Biochemist: What is the target here, and what are we starting from?

Structural biologist: It is an aspartyl/asparaginyl beta-hydroxylase domain-containing protein from Bacteroidota, and the sequence may be one domain of it. The binder is a 73-residue minibinder with three helices. Everything we discuss, structures and outcomes alike, is computed: the verdicts come from a model's own scoring of the interface, not from a binding measurement.

Biochemist: Then here are the two sequences.
Target: MIKYLQLPFHFDASLMQQEIRLLEKTNWQLHYQVKHYEGEWSALPLRSTSGKADDIIISPVDGAAYHDTELLQQCPYLKEILSFFHCPLLAVRLLKLNAGAVIKEHRDAELYFEKGEIRIHIPVKTNDRVEFYLDNERILLKEGECWYMNFNLPHRISNNSKEERIHLVIDAMANDWVKELFAQPGLVKKEIADPQMDAATQQQVIAQLRSLNTETASRLADEMEKGLKFEV
Starting binder: MTQEQKYRILGLLKQLLREMEEAARRRGSTPKSPEKSRRVRRLIERLERALDAGNPGVNPENVIFEIVRVLHQ

Predicted starting complex, target first:
Amino acid sequence: MIKYLQLPFHFDASLMQQEIRLLEKTNWQLHYQVKHYEGEWSALPLRSTSGKADDIIISPVDGAAYHDTELLQQCPYLKEILSFFHCPLLAVRLLKLNAGAVIKEHRDAELYFEKGEIRIHIPVKTNDRVEFYLDNERILLKEGECWYMNFNLPHRISNNSKEERIHLVIDAMANDWVKELFAQPGLVKKEIADPQMDAATQQQVIAQLRSLNTETASRLADEMEKGLKFEV
Amino acid sequence: MTQEQKYRILGLLKQLLREMEEAARRRGSTPKSPEKSRRVRRLIERLERALDAGNPGVNPENVIFEIVRVLHQ
Repeated sequence: MIKYLQLPFHFDASLMQQEIRLLEKTNWQLHYQVKHYEGEWSALPLRSTSGKADDIIISPVDGAAYHDTELLQQCPYLKEILSFFHCPLLAVRLLKLNAGAVIKEHRDAELYFEKGEIRIHIPVKTNDRVEFYLDNERILLKEGECWYMNFNLPHRISNNSKEERIHLVIDAMANDWVKELFAQPGLVKKEIADPQMDAATQQQVIAQLRSLNTETASRLADEMEKGLKFEV
Repeated sequence: MTQEQKYRILGLLKQLLREMEEAARRRGSTPKSPEKSRRVRRLIERLERALDAGNPGVNPENVIFEIVRVLHQ
């Protein structure tokens, strides 16, 4: 599976920052996962299920419709950026992590390309004192870059700077256009194997195999058990 | 698992699928057997390609265990 991928787009951070400065500060909503951060982590919705400028909730319902908010209508360059993505867009948000704020290590379950839903990050405002870790690997994200990351893996962020960090965050469905985009040669990409199944689950599956009570199933179970005994 | 062990397991999985398909034909089993057989066959093909080509995005041991789980359903 893909751990991370730098997409072949580069956007103008100064234009993005200019548009964001025109938005009202009172529109920023604190992130609803309050146990996952320290300090201030907040959002502005550019697309939401209600289309309202204060709706930052991501729908748990598959196939929910998303609509542009009036905040996106105030941001012609951000709207242009979204038009580069020839896939169904879901939630689109600006995410702000204030100076000294920390997003604690967590996972966003089932949020990865191979499952059919992607989250794209475009750094609008950031610096070298913002530390982002994905599965214990630090990833350096620069303003105007465009990244896919597998957020089903453990990740954490610390803003160790004196400034806010802002990302444009795009949730989308992984259609054939996305599959072709992600398959382009020469992209900065890291792939990893799927996490190994835990030993208790492995033993349960082998026991299920033996319950078939055939010679072939018994021989197969014996070979699978031998493979477990050679792990260090 | 060694690479040689994985290929032996691949061979046994193919044999087990053939045996289950033949047993289902002899019993005149329910319509769901063809769908299960197709899913298992696709997983076996994915496993074989991963062993031959060395796909870093696929863990062959997880695919082996998933095939067995589907066979038992």
What does the site look like?

Structural biologist: It is mixed. Target helices offer a greasy surface, with Val205, Leu209, Leu220 and Met224, beside polar or charged residues such as Thr216 and Glu223. Loops add Asp62, Asp194 and Pro195. In the starting model, the binder's Leu12 and Leu13 lie against the target's Leu220, Arg8 forms a salt bridge with Glu223, and Gln15 and Glu19 hydrogen-bond to Thr216. Phe65 and Val68, on the binder's third helix, cover the greasy patch.

Biochemist: The first step changes a loop residue of the starting binder, Gly57 to Tyr. Does it make this a weaker binder of the target?

Structural biologist: No, predicted binding is about unchanged, so the start remains the reference. Gly57 only brushes the target's Ala193 and Asp194, while Tyr57 lies against Met1 and Glu114. The whole pose shifts, however, and binder Asn62 loses its hydrogen bond to the backbone of Pro195. Perhaps the new contacts merely offset that loss.

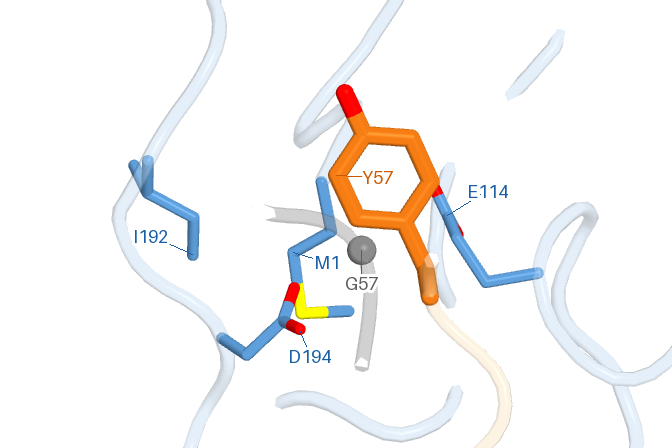
Gly57 to Tyr, with the old side chain in gray, the new one in orange and target residues Met1, Glu114, Ile192 and Asp194 in blue. Only one of the repeated predictions is pictured each time, with dashes for its possible hydrogen bonds; some don't hold up in repeat predictions, and the text doesn't count them.

Biochemist: Next, three helix 1 mutations on the same reference: Ile9 to Leu, Leu12 to Tyr and Glu19 to Arg. Is the variant a weaker or stronger partner?

Structural biologist: Far weaker, by the prediction, and the reference stays. Before the change, Ile9 and Leu12 cover target residues around Leu220, and Glu19 hydrogen-bonds to Thr216. Afterwards the model cannot place the binder reliably, so there are no new contacts to interpret. Nor can we tell which of the three does the damage.

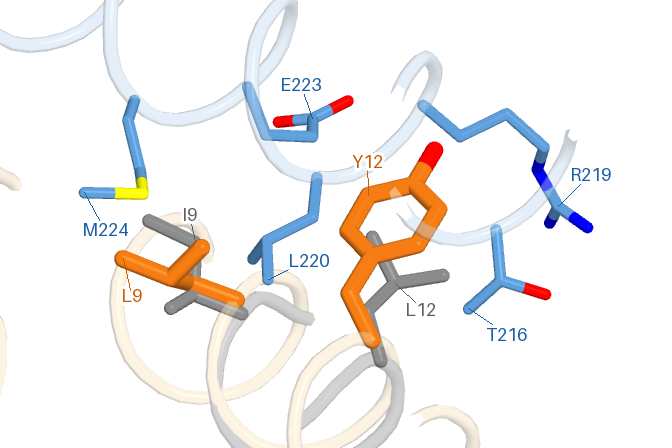
Ile9 to Leu and Leu12 to Tyr, laid onto the earlier design's pose, near target residues Thr216, Arg219, Leu220, Glu223 and Met224.

Biochemist: Still on the starting binder: Gln15 to Val, Glu19 to Asp and Val58 to Ile. Would that make it better?

Structural biologist: Probably not; the prediction looks about the same, and the reference stays. Val15 keeps touching the target's Thr216 but cannot hydrogen-bond through its side chain. Asp19, shorter than Glu, only grazes Thr216, and Ile58 hardly reaches Asp194. Binder Leu12 now also rests against Thr216, which may compensate for the lost hydrogen bonds.

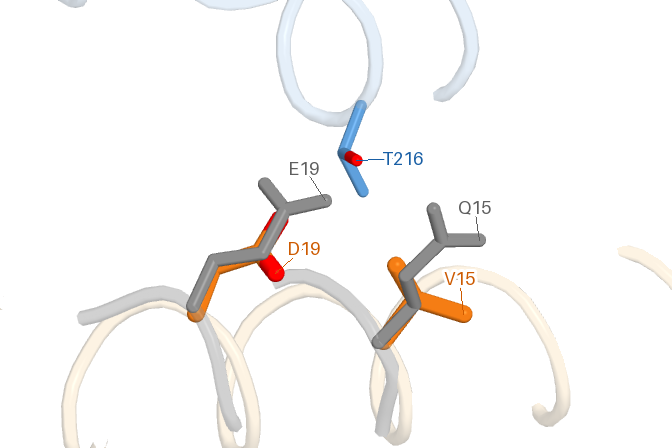
Gln15 to Val and Glu19 to Asp, with the old binder laid onto the new pose, near target Thr216.

Biochemist: Now Thr2 to Ser, Arg42 to Ala and Arg46 to Tyr, again on the start. Does this compromise recognition of the target?

Structural biologist: No, predicted recognition improves, and this variant becomes the reference. Position 2 touches nothing before or after. Arg42 and Arg46 also begin without contacts, but in the shifted pose Ala42 sits against the target's Lys115, and Tyr46 meets Glu114 and Asp194, with a hydrogen bond to Asp194. An aromatic side chain that can also hydrogen-bond plausibly suits that spot, though the three mutations aren't separated.

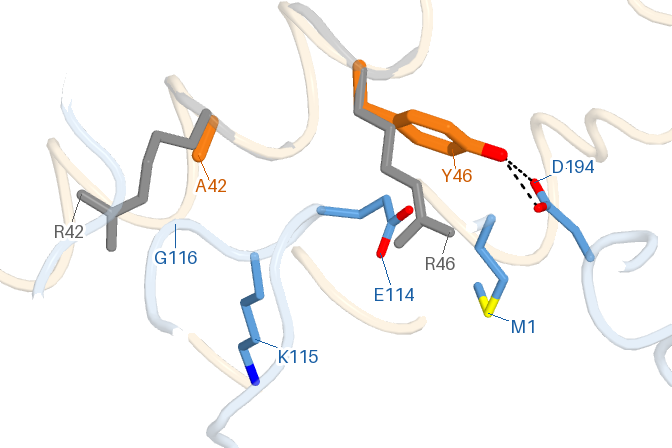
Arg46 to Tyr and Arg42 to Ala, with the old binder laid onto the new pose, near target residues Met1, Glu114, Lys115, Gly116 and Asp194.

Biochemist: On that new reference, take helix 2's Arg39 to Met. Does it make a weaker binder?

Structural biologist: Yes, weaker by prediction, so the reference holds. Arg39 forms salt bridges with the target's Asp62, Glu110 and Glu117; Met39 has no steady contact. Binder Arg38 also loses its salt bridge with Glu117. The likely reason is charge: an uncharged side chain can't pair with those acids.

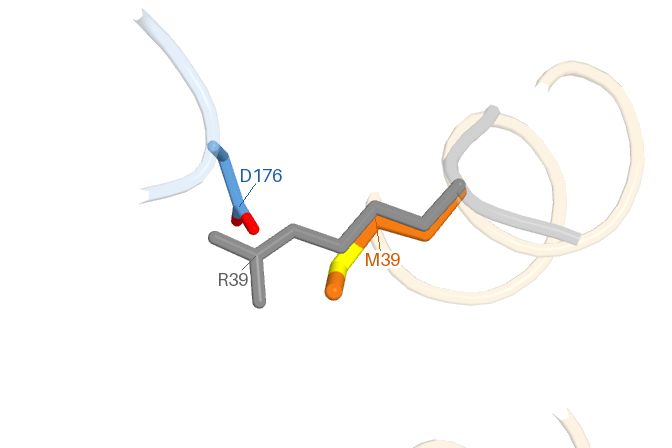
Arg39 to Met, with the old binder laid onto the new pose and target Asp176 drawn.

Biochemist: Same reference, a single mutation: Glu19 to Lys. Weaker or stronger partner?

Structural biologist: Much weaker, it appears from the prediction, and the reference is kept. Glu19 hydrogen-bonds to the target's Thr216. With Lys19 the model finds no pose it trusts. Swapping an acid for a base evidently doesn't suit this position, but without a reliable pose the contacts can't say why.

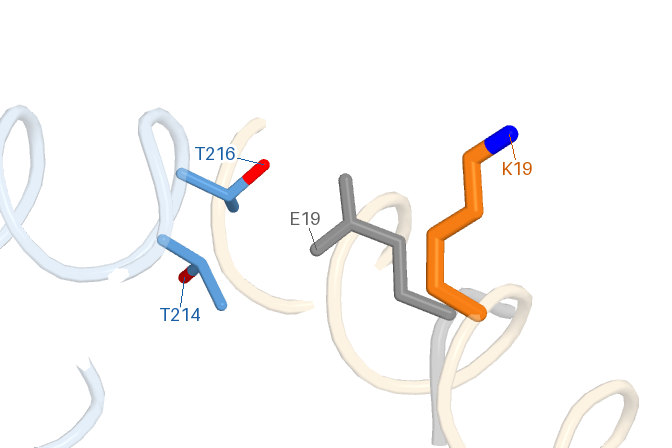
Glu19 to Lys, laid onto the earlier design's pose, near target residues Thr214 and Thr216.

Biochemist: What about Glu19 to Pro, Ala42 to Lys and Asn59 to Tyr together on that reference? Would they make the binder better?

Structural biologist: Probably not; it looks far worse in the prediction, and the reference remains. At stake are Glu19's hydrogen bond to Thr216, Ala42's contact with Lys115, and Asn59's hydrogen bonds to Asp194 and the backbone of Pro195. Again no dependable pose emerges. Proline commonly disrupts helices, which may contribute, but the blame can't be divided.

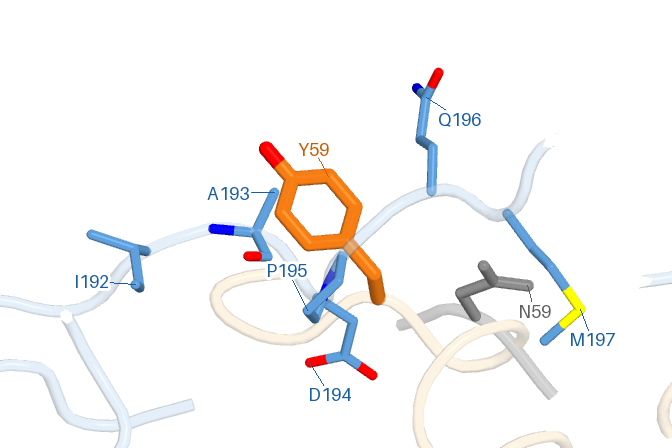
Asn59 to Tyr, laid onto the earlier design's pose, near target residues Ile192, Ala193, Asp194, Pro195, Gln196 and Met197.

Biochemist: And Glu19 to Ile alone, on the same reference? Does that compromise recognition?

Structural biologist: Yes, predicted recognition is badly compromised, and the reference stands. Ile19 can't replace the side-chain hydrogen bond to the target's Thr216, and confidence in the pose is lost once more. Since Lys19 fails alone too, losing the acid looks like the common thread.

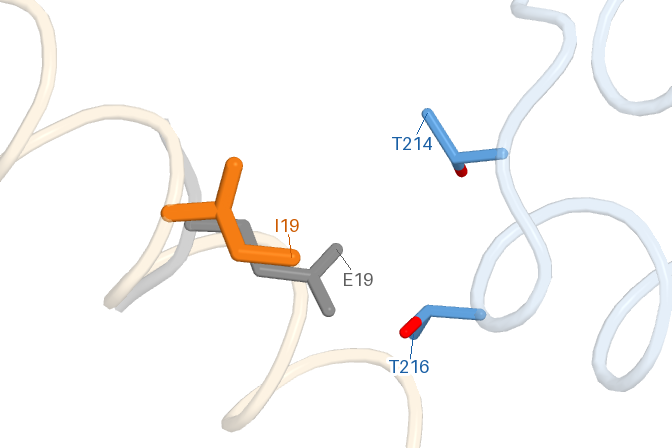
Glu19 to Ile, laid onto the earlier design's pose, near target residues Thr214 and Thr216.

Biochemist: Arg49 of the reference sits near the target's Lys179, like charge beside like. Does Arg49 to Met make a weaker binder?

Structural biologist: Yes, weaker by prediction, so Arg49 stays. Met49 relieves the repulsion but makes no steady contact. Elsewhere, binder Gln5 loses its hydrogen bond to Glu223 and Arg38 its salt bridge with Glu117, while Ile9 gains contact with Leu220 and Met224. The contacts at position 49 itself don't explain the decline.

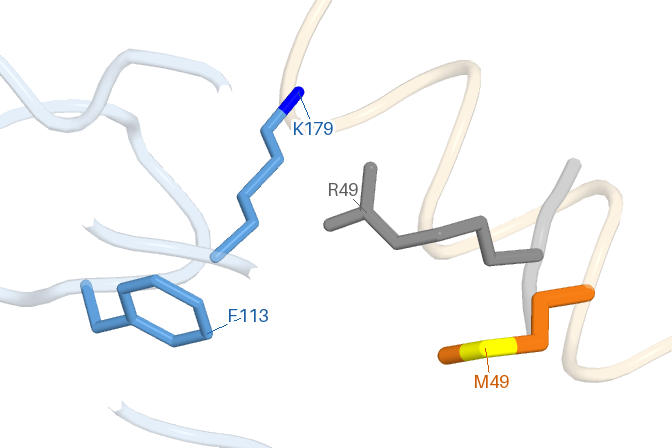
Arg49 to Met, near target residues Phe113 and Lys179.

Biochemist: Let's return to Gly57 to Tyr, now on the reference carrying Ser2, Ala42 and Tyr46. Is it a weaker or stronger partner here?

Structural biologist: Stronger, it appears from the prediction, and it becomes the reference. Position 57 keeps its backbone-to-backbone hydrogen bond with the target's Asp194, and the new ring covers Ile192 and Ala193. The added aromatic surface probably helps. On the original binder the same mutation met different residues, so its value seems to depend on the pose.

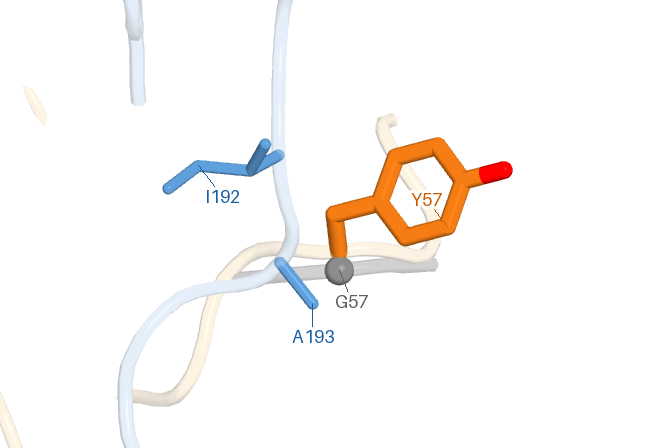
Gly57 to Tyr in the later design, near target residues Ile192 and Ala193.

Biochemist: On this Tyr57 reference, would Arg38 to Lys, Arg39 to Thr and Val58 to Leu make the binder better?

Structural biologist: Probably not; it looks far worse in the prediction, and the reference stays. Arg38 has a salt bridge with the target's Glu117, a hydrogen bond to the backbone of Gly116 and contact with Met173; Lys38 keeps none of them. Thr39 touches Lys115 but gives up salt bridges with Asp62 and Glu117. Leu58 just grazes Asp194, as Val58 did. Lost charge pairing is a reasonable explanation, shared between two positions.

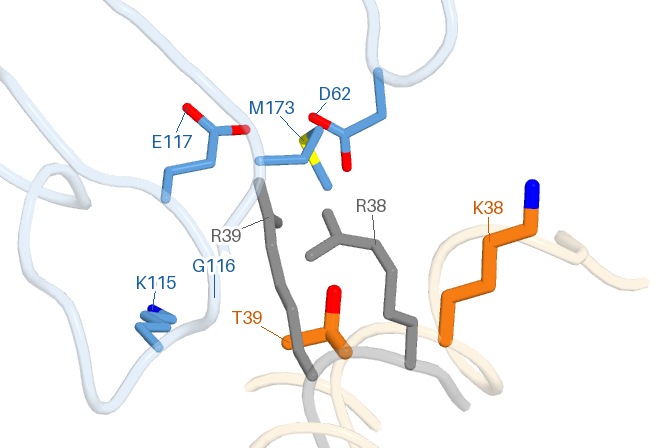
Arg39 to Thr and Arg38 to Lys, near target residues Asp62, Lys115, Gly116, Glu117 and Met173.

Biochemist: The binder's own Met1 touches nothing in this reference. Does Met1 to Pro compromise recognition?

Structural biologist: Yes, severely, according to the prediction, and the reference is unchanged. Pro1 has no steady contact either. The one listed loss is distant: binder Asn59's hydrogen bond to the backbone of Pro195. That hardly accounts for so large a drop, so the result stays unexplained.

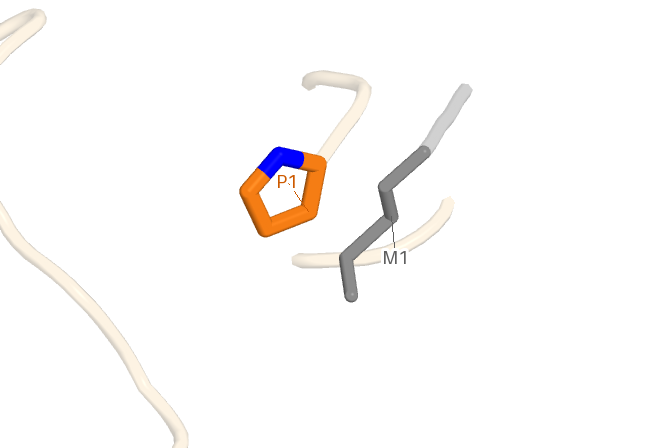
Met1 to Pro on the binder, with no target residue close enough to be drawn.

Biochemist: Same reference: Leu12 to Arg, Leu13 to Ile and Arg38 to Gln. A weaker binder?

Structural biologist: Yes, far weaker by prediction, and the reference holds. Arg12 still touches the target's Arg219 and Leu220 but puts like charges together. Ile13 keeps its contact with Leu220. Gln38 loses everything Arg38 held, including the salt bridge with Glu117. Unfavorable charge at 12 and missing charge at 38 could both matter; the step doesn't separate them.

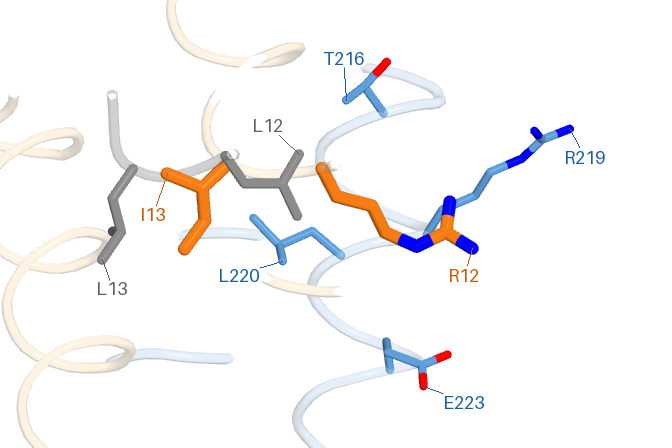
Leu12 to Arg and Leu13 to Ile, near target residues Thr216, Arg219, Leu220 and Glu223.

Biochemist: Now Tyr57 of the reference to Asp. Weaker or stronger partner?

Structural biologist: Weaker, the prediction suggests, so Tyr57 is retained. Asp57 still touches the target's Ala193 but loses Ile192 and the backbone hydrogen bond with Asp194. A small, charged side chain probably covers this greasy surface less well than an aromatic ring. Binder Glu45 also loses its salt bridge with Lys179.

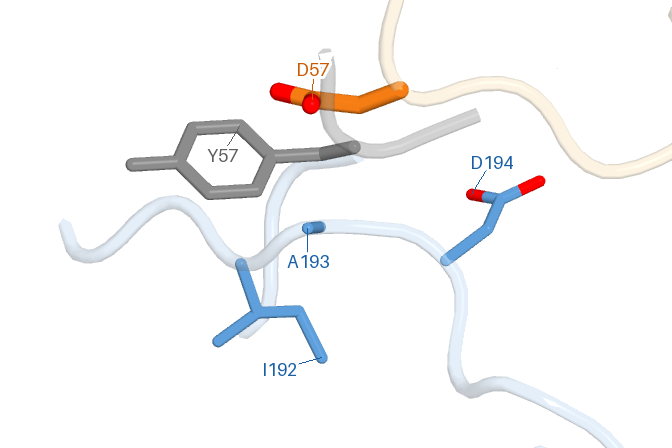
Tyr57 to Asp, near target residues Ile192, Ala193 and Asp194.

Biochemist: Next, Gln5 to Arg, Glu35 to Arg and Phe65 to Met on the Tyr57 reference. Would these make it better?

Structural biologist: Probably, yes; the prediction improves, and this becomes the reference. Arg5 keeps the hydrogen bond to the backbone of the target's Glu223 and adds a salt bridge with its side chain. Glu35 sat near Glu117, acid against acid; Arg35 makes a salt bridge there instead. Met65 keeps Met197 and Val205 but leaves Thr201. Better charge matching is the likely gain, though the three mutations arrive together.

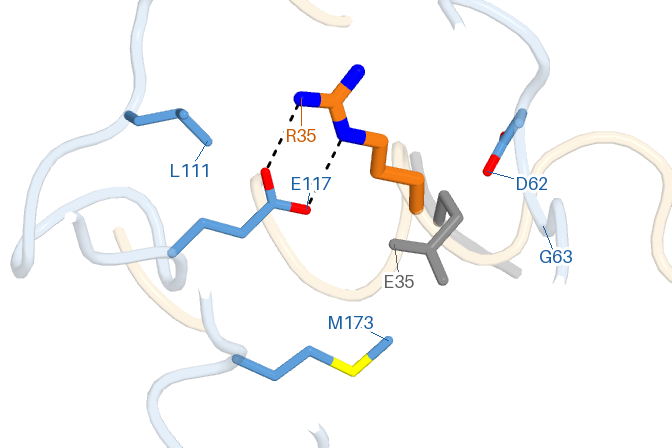
Glu35 to Arg, near target residues Asp62, Gly63, Leu111, Glu117 and Met173.

Biochemist: On that reference, Leu12 to Ala, Ile64 to Leu and Val68 to Leu: all still nonpolar. Is recognition compromised?

Structural biologist: Yes, strongly, by the prediction, and the reference stays. Leu12 covers the target's Arg219 and Leu220, while Ile64 and Val68 cover Leu209 and its neighbors. The variant has no reliable pose. Ala12 is smaller and would cover less, but the fault could lie with any of the three.

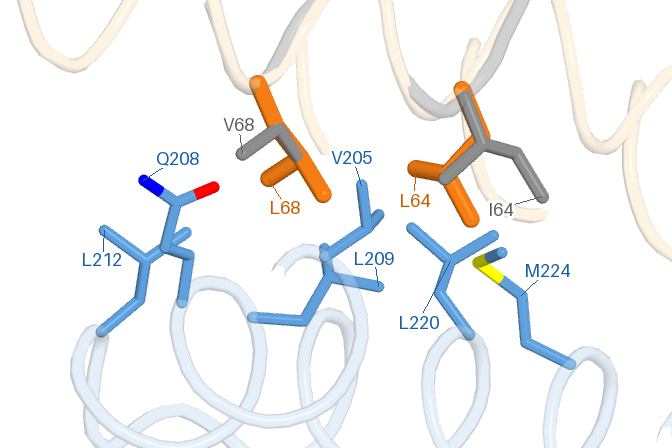
Val68 to Leu and Ile64 to Leu, laid onto the earlier design's pose, near target residues Val205, Gln208, Leu209, Leu212, Leu220 and Met224.

Biochemist: And Asn59 to Gln, on the same reference? Does it make a weaker binder?

Structural biologist: No, predicted binding is about the same, so Asn59 stays. Gln59 keeps the backbone hydrogen bond to the target's Asp194 and rests against that residue, but loses the side-chain bond to the backbone of Pro195. Binder Arg5 gains contact with Lys226, which may help balance the loss.

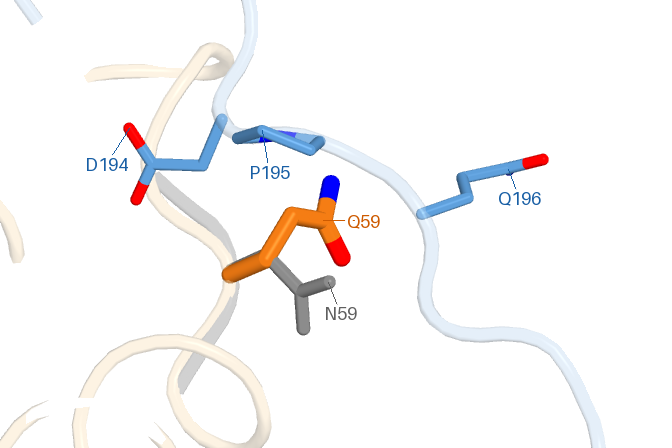
Asn59 to Gln, near target residues Asp194, Pro195 and Gln196.

Biochemist: That was the last step. Which design comes out on top?

Structural biologist: The reference with Arg5, Arg35 and Met65, which also carries Ser2, Ala42, Tyr46 and Tyr57. It is predicted to be far better than the start, with a confidently modelled interface.
Final binder: MSQERKYRILGLLKQLLREMEEAARRRGSTPKSPRKSRRVRALIEYLERALDAGNPYVNPENVIMEIVRVLHQ

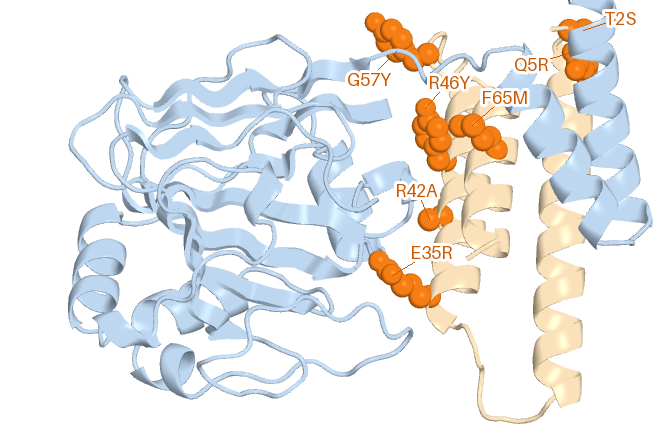
The whole final complex, with the target in pale blue, the binder in pale orange and the side chains that differ from the start as orange spheres.

Biochemist: So what does this target want from a binder?

Structural biologist: The predictions favor matching its charges first. Basic side chains at binder positions 5, 35 and 39 face the target's Glu223, Glu117 and neighboring acids. Arg39 has the clearest support, since Met alone weakens the prediction. Arg38 probably belongs with them, but its replacements were only tried in groups. Position 19 wants an acid near Thr216: Lys and Ile each fail alone, while Asp is tolerated alongside two other mutations.

Biochemist: And the uncharged positions?

Structural biologist: Tyr57 suits Ile192 and Ala193 once the pose is right, and Tyr46 looks favorable beside Asp194. Leu12, Ile64 and Val68 cover the greasy helices and are best left alone; Tyr, Arg and Ala at position 12 all appear in failing groups, though never by themselves. Position 59 accepts Asn or Gln.

Biochemist: What should a designer avoid?

Structural biologist: Removing the acid at 19, neutralizing Arg39, or putting an acid at 57. Be wary, too, of judging a residue by its contacts alone: changing Met1 or Arg49 hurts the prediction for reasons the contacts don't reveal.